Engineer: The target is a c-type cytochrome from Pseudomonadota, with this sequence: MKRFTQAILTAALCSSLPALADATDAVARGRYLVEVADCNGCHTAGFAESGGAVPEADRLTGMNVGFSGPWGVSYPANLRLSAAGMSERDWLARARAGGLPPMPWPALKAMSDTDLRAIYAYLRALGPAGVAAPGALPPGAPIPTAHFVFVPQPPTRVASAAGKH

The starting minibinder is: GKPLKPSDILQAYIYARYRFTEEPGFTIEEGIRFRRAFRYIMEKYKDNEEIDLDKFAEEVIEYYRSH

Folding the sequences together gives this model.
Amino acid sequence: MKRFTQAILTAALCSSLPALADATDAVARGRYLVEVADCNGCHTAGFAESGGAVPEADRLTGMNVGFSGPWGVSYPANLRLSAAGMSERDWLARARAGGLPPMPWPALKAMSDTDLRAIYAYLRALGPAGVAAPGALPPGAPIPTAHFVFVPQPPTRVASAAGKH
Amino acid sequence: GKPLKPSDILQAYIYARYRFTEEPGFTIEEGIRFRRAFRYIMEKYKDNEEIDLDKFAEEVIEYYRSH
């Protein structure tokens, strides 16, 4: 009887291992997706400029530099605060809803639910950090932050190497 | 030439990324290829004093399309 009771407790622990492995796999998958989708390029201050020399603990906290264009002004969100403030369901809904340029919303909309959950799991594992990025501004609003201006430009006529001799 | 300022690099990245997201059929896999293209072309510009953003973005997109 004692060996049977111990086997039941061991079986209960084994029953929980697939869930723990799935959570670990989701975090690892989320880290991979964040890296290959290059979320850090805009959502991590200093990342693009340094070629990625930002400690992981400091990543994905957004920026207060605006991206100004015909849409008004968009800001790269603090993804760690966003994930901390949303349920997983709301995270998926946000990704499906879309948003402003230059964020590649069509790519997020095309991602599987499993991969969107994996990104969420990674962001939750990093935990909250930093401060919220500013909210988007409508066209014509005064811009209180540093910002880049994105205006469509006419095509350039010149072959790539001509100006570098 | 002088090294580019960090703000010049960030501006070039965001502008090329903006131009790239308007490409037909953009997906997450194309984000990976974009990052490779950006890093390759940016290396050519490291000794430049400034970047022509349109020319830079076109070079990135051309590299992306061919790789």
């Amino acid at each position: 009887m004692k060996r049977f009771t111990q086997a039941i407790l061991t079986a209960a622990l084994c029953s929980s291992l697939p869930a723990l492995a799935d959570a670990t796999d989701a975090v690892a998958r989320g880290r991979y997706l964040v890296e290959v989708a290059d979320c850090n390029g805009c959502h991590t201050a200093g990342f693009a400029e340094s070629g990625g020399a930002v400690p992981e603990a400091d990543r994905l906290t957004g920026m207060n530099v605006g991206f100004s264009g015909p849409w008004g002004v968009s800001y790269p969100a603090n993804l760690r605060l966003s994930a901390a403030g949303m349920s997983e369901r709301d995270w998926l809904a946000r990704a499906r809803a879309g948003g402003l340029p230059p964020m590649p919303w069509p790519a997020l909309k095309a991602m599987s639910d499993t991969d969107l959950r994996a990104i969420y799991a990674y962001l939750r594992a990093l935990g909250p950090a930093g401060v919220a990025a500013p909210g988007a501004l409508p066209p014509g609003a005064p811009i209180p932050t540093a910002h880049f201006v994105f205006v469509p430009q006419p095509p350039t006529r010149v072959a790539s190497a001509a100006g570098k001799h | 030439g002088k090294p580019l300022k960090p703000s010049d690099i960030l501006q070039a990245y965001i502008y090329a990324r903006y131009r790239f997201t308007e490409e037909p059929g953009f997906t997450i896999e194309e984000g990976i290829r974009f990052r490779r293209a950006f890093r390759y072309i940016m290396e050519k510009y490291k000794d430049n004093e400034e970047i022509d953003l349109d020319k830079f973005a076109e070079e990135v997109i051309e590299y992306y399309r061919s790789h």

Analyst: All structures and effects on binding here are computed from a model's assessment of the interface, not measured.

Engineer: What does Thr21 to Asn, in the binder's first helix, do?

Analyst: Computed binding goes up sharply, and this variant becomes the template, the design that further edits build on. Thr21 rests against the target's Pro104. Asn keeps that contact and adds a hydrogen bond to the backbone of the target's Pro102. Its amide reaches farther than the threonine hydroxyl, which probably lets it satisfy a carbonyl in this proline-rich loop.

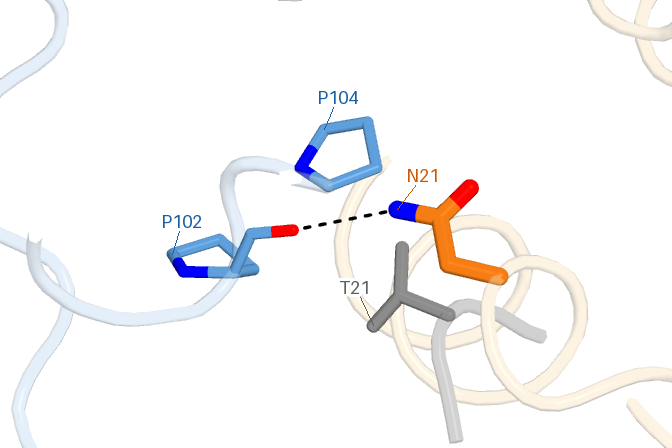
Thr21 to Asn, with the old side chain in gray, the new one in orange, and the target's Pro102 and Pro104 in blue. Here and below, any dashes link polar atoms that lie close in one sampled model; only those that persist from model to model count as bonds in the text.

Engineer: And Ile14 to Val, in the same helix?

Analyst: That variant is predicted to bind more tightly, so Val14 joins the template. Ile touches the target's Phe67, Phe148 and Phe150, while Val, one carbon smaller, gives up Phe148. A compact hydrophobic side chain may settle more comfortably against this aromatic patch.

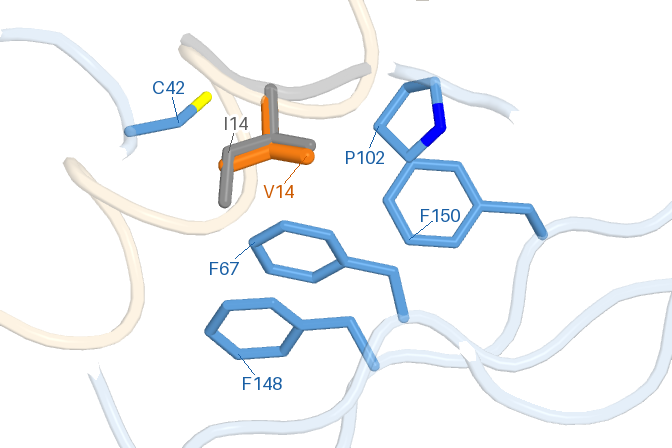
Ile14 to Val among the target's Cys42, Phe67, Phe148 and Phe150.

Engineer: How about Phe26 to His, in the loop after that helix?

Analyst: Predicted binding is much weaker, and Phe stays. It lies against the target's Pro104 and Ala107, whereas His trades Pro104 for Pro106. Among other shifts, the binder's Arg17 loses its hydrogen bond to the backbone of the target's Ala37. The smaller, more polar ring seems a poor match for this nonpolar surface.

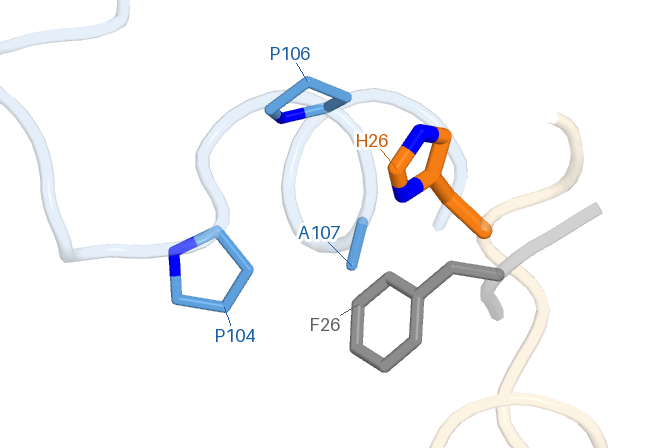
Phe26 to His beside the target's Pro104, Pro106 and Ala107.

Engineer: Back in the first helix, what happens with Gln11 to Ile?

Analyst: Computed binding goes down steeply. Gln11 leans on the target's Phe148, but the Ile variant cannot be placed reliably on the target, so its contacts are unknown. Having an aromatic neighbor apparently does not guarantee that a more hydrophobic residue will help.

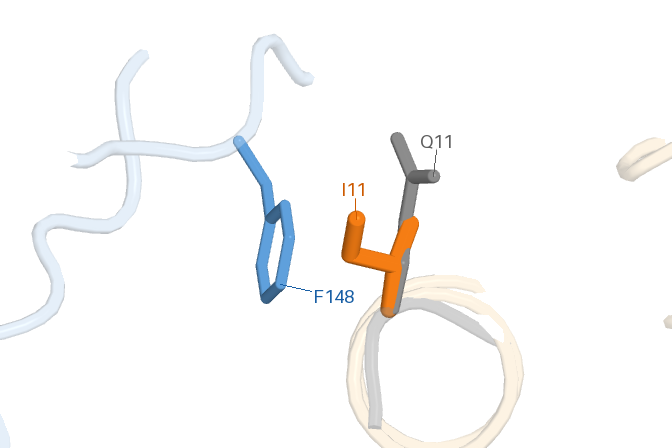
Gln11 to Ile, laid onto the template's pose near the target's Phe148.

Engineer: What about Asp54 to Leu, in the third helix?

Analyst: This variant is predicted to bind far more weakly, so the template keeps Asp. Asp54 sits against the target's Gln153, which Leu only grazes. That small difference does not explain so large a drop.

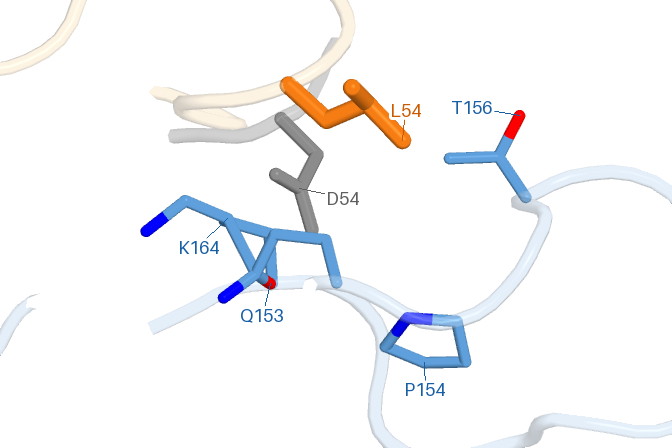
Asp54 to Leu with the target's Gln153, Pro154, Thr156 and Lys164.

Engineer: And Glu30 to Asp, in the second helix?

Analyst: Computed binding goes up, and Asp30 is carried forward with Asn21 and Val14. The edit shortens the side chain and keeps its charge, and both versions merely brush the target's Val36. Elsewhere, the binder's Arg39 comes into contact with the target's Gly51, so the benefit may be indirect, through a small adjustment in how the helix sits.

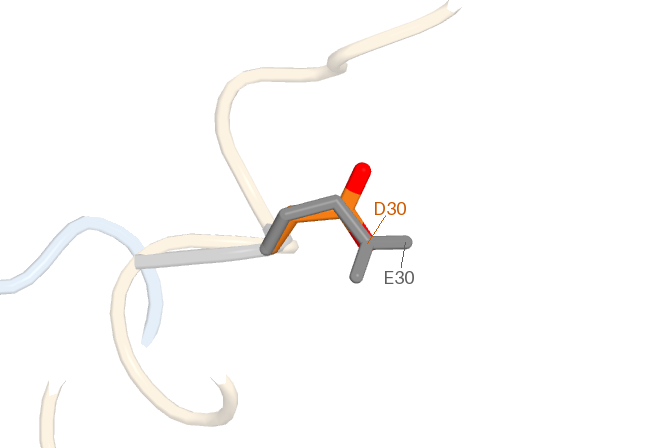
Glu30 to Asp, with no target residue close enough to be drawn.

Engineer: What comes of Val14 to Tyr?

Analyst: Modelled binding falls a long way. In the current template, Val14 nestles against the target's Cys42, Phe67 and Phe150. Tyr keeps these, reaches Phe148 and hydrogen bonds to the backbone of the target's Gly41. Other contacts appear too, but the binder's Pro6 and Ile9 leave the target's Glu49, and the binder's Leu10 leaves the target's Met63. The bulky ring plausibly levers the start of the helix away.

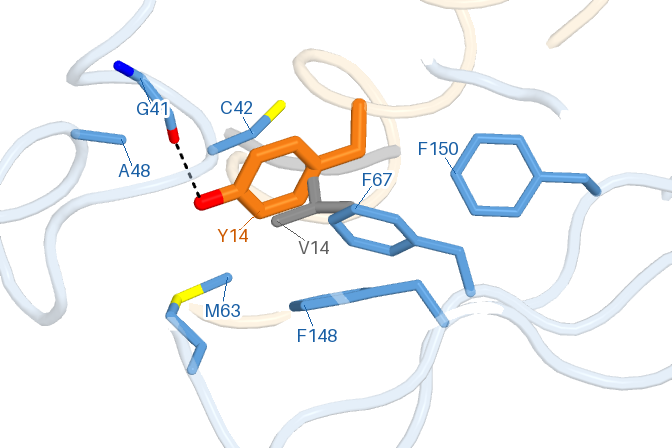
Val14 to Tyr amid the target's Gly41, Cys42, Met63, Phe67, Phe148 and Phe150.

Engineer: How does Leu10 to Gln fare, a turn earlier in that helix?

Analyst: It is predicted to bind much more weakly. Gln meets the same target residues as Leu, namely Glu49, Met63 and Phe148, so the likely cause is the quality of the contact. An amide pressed against methionine and phenylalanine gives up water without getting good hydrogen bonds in return.

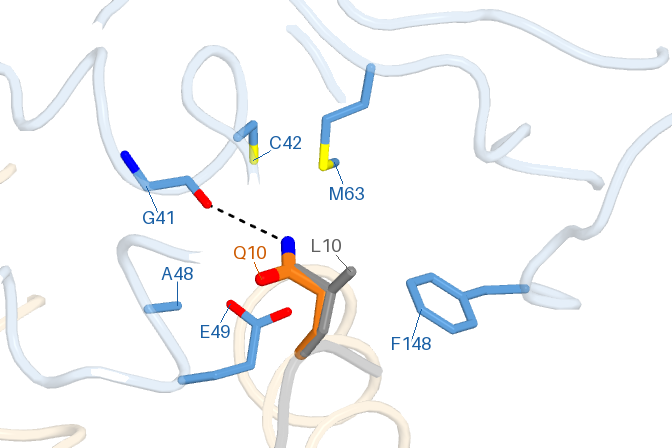
Leu10 to Gln next to the target's Glu49, Met63 and Phe148.

Engineer: And Arg19 to Thr, also in the first helix?

Analyst: Computed binding drops heavily. Arg19 has no consistent contact with the target, yet the Thr variant yields no trustworthy bound arrangement. Contacts do not explain this, though threonine is a poorer helix former and might unsettle the binder itself.

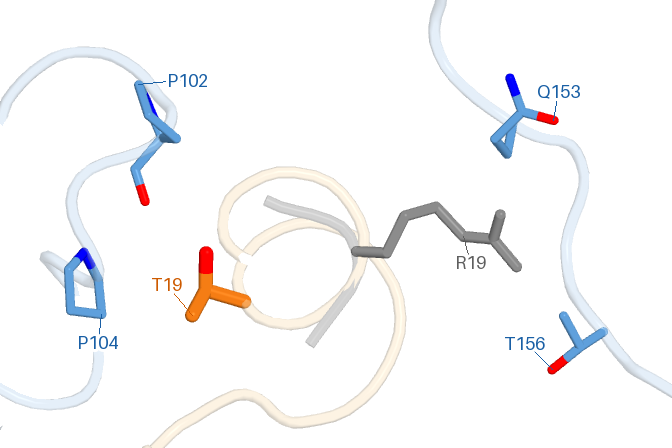
Arg19 to Thr, overlaid on the template's pose with the target's Pro102, Pro104, Gln153 and Thr156.

Engineer: What does Gln11 to Glu give?

Analyst: Predicted binding is about the same, and the template keeps Gln. Glu rests on the target's Phe148 just as Gln does, while the binder's Glu29 ends up near the target's Asp115, another negative charge. Set beside the Ile variant, this suggests that shape matters more than charge at position 11.

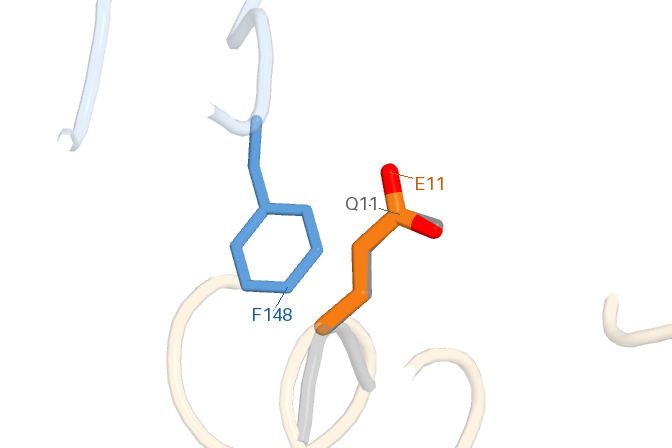
Gln11 to Glu beside the target's Phe148.

Engineer: How about Phe38 to Ala, in the second helix?

Analyst: Much weaker binding is predicted. Phe38 only skims the target's Ala48, but with Ala the binder's position on the target becomes uncertain. The ring may support the binder's own fold, holding the helices in the arrangement that the interface needs.

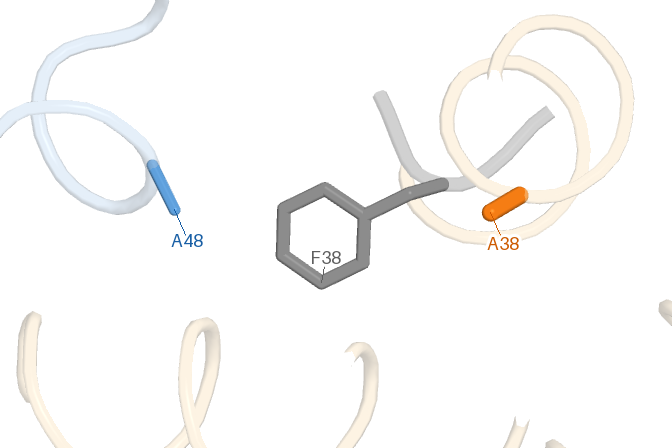
Phe38 to Ala near the target's Ala48.

Engineer: And Ile32 to Arg, in that same helix?

Analyst: Computed binding goes down. Ile32 lies against the target's Val36, and their backbones share a hydrogen bond. Arg exchanges both interactions for a salt bridge with the target's Glu35, and the binder's Glu29 loses its salt bridge to the target's Arg29. The new charge pair apparently cannot repay the loss of that close fit.

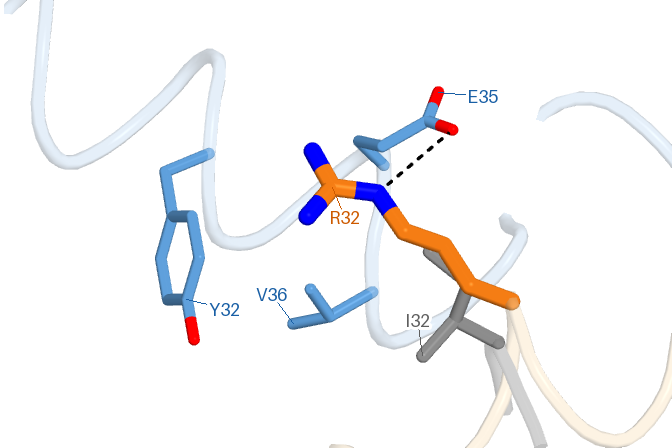
Ile32 to Arg with the target's Tyr32, Glu35 and Val36.

Engineer: What does Asp54 to Leu do now that the template carries Asp30?

Analyst: Computed binding is essentially unchanged, and Asp54 stays. As before, Leu hardly reaches the target's Gln153, which Asp contacts. The binder's Glu29 also comes near the target's Leu33 and Asp115. None of this explains why the same edit costs so much on the earlier template, so neither result should be generalized.

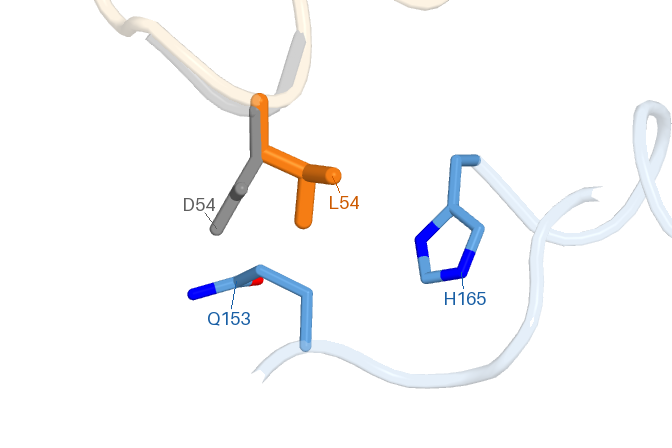
Asp54 to Leu with the target's Gln153 and His165.

Engineer: What about Tyr18 to Arg, in the first helix?

Analyst: The variant is predicted to bind far more weakly. Tyr18 fits among the target's Trp71, Pro101, Pro102 and Phe150, and with Arg there is no dependable model of the complex. Aromatic rings stack well against prolines and other aromatics, and a flexible, charged chain probably cannot fill that role here.

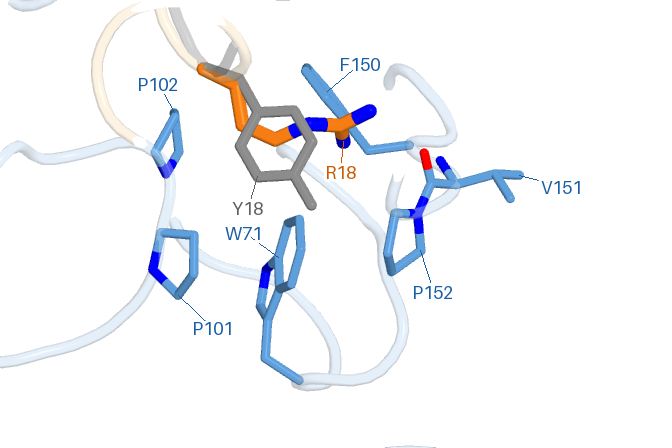
Tyr18 to Arg, laid onto the template's pose among the target's Trp71, Pro101, Pro102 and Phe150.

Engineer: And Val14 to Glu?

Analyst: Computed binding goes down by a wide margin. Val's target neighbors, Cys42, Phe67 and Phe150, offer nothing to balance a negative charge. The variant's placement is too uncertain to assign new contacts, but the cost of burying a carboxylate is a reasonable explanation.

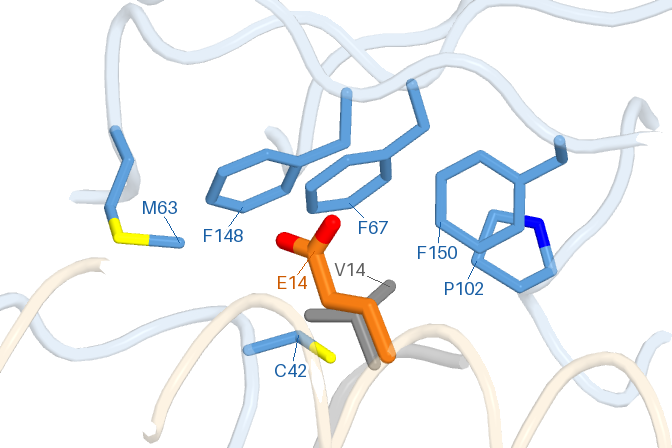
Val14 to Glu, overlaid on the template's pose by the target's Cys42, Phe67, Phe148 and Phe150.

Engineer: How does Asp54 to Asn compare?

Analyst: Predicted binding holds roughly level, so the edit is not kept. Asn has nearly the shape of Asp and preserves the contact with the target's Gln153, which suggests that the negative charge is dispensable on this template.

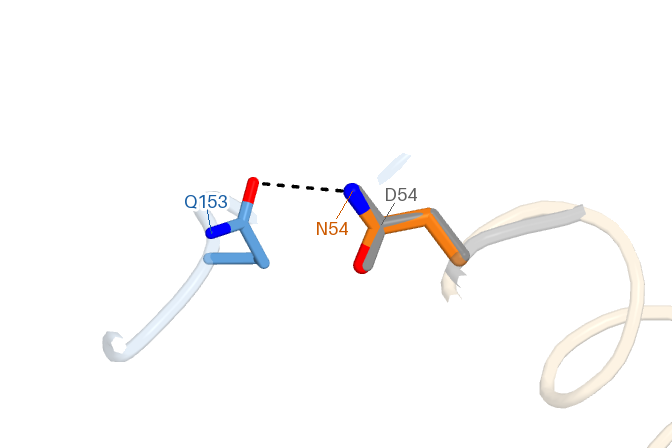
Asp54 to Asn beside the target's Gln153.

Engineer: What happens with Val14 to Leu?

Analyst: It is predicted to bind more weakly. Leu retains the target's Phe67 and Phe150 but exchanges Cys42 for Phe148. The binder's Tyr13 also loses the target's Cys42, and the binder's Tyr18 loses the target's Pro101. As with Ile and Tyr, reaching Phe148 from here accompanies poorer computed binding than Val gives, perhaps because the extra bulk displaces neighbors.

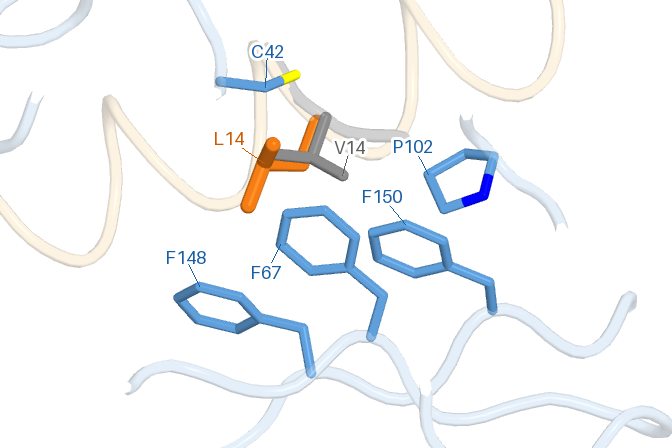
Val14 to Leu among the target's Cys42, Phe67, Phe148 and Phe150.

Engineer: Which design comes out best overall?

Analyst: The one combining Thr21 to Asn, Ile14 to Val and Glu30 to Asp, which is predicted to bind far more tightly than the starting design, in a confidently modelled complex. Its sequence is: GKPLKPSDILQAYVYARYRFNEEPGFTIEDGIRFRRAFRYIMEKYKDNEEIDLDKFAEEVIEYYRSH

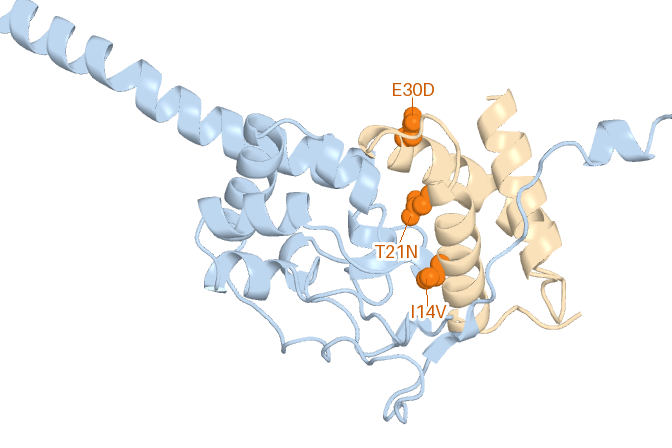
The whole final complex, with the target in pale blue, the binder in pale orange and the side chains that differ from the start as orange spheres.

Engineer: So what does this target want from a binder?

Analyst: The predictions favor a first helix that fits closely against the target's aromatic and proline-rich surface. That means hydrophobic Leu at 10, small nonpolar Val at 14, aromatic Tyr at 18 and Asn at 21 to bond with the target's backbone, followed by Phe at 26 in the loop. Position 11 accepts Gln or Glu. Tyr13 and Arg17 supply hydrogen bonds to the target's Asp38 and Ala37, though no variant tests them.

In the second helix, the predictions favor Asp at 30 and Ile at 32, the latter against the target's Val36. Nearby, and also untested, the binder's Ile28 fills a nonpolar patch, while its Glu29 and Arg35 form salt bridges with the target.

They argue against bulk or charge at 14, more polar replacements at 10 and 26, Ile at 11, and Arg at 18 or 32. They also favor keeping the binder's Arg19 and Phe38, which seem to matter despite having little contact with the target.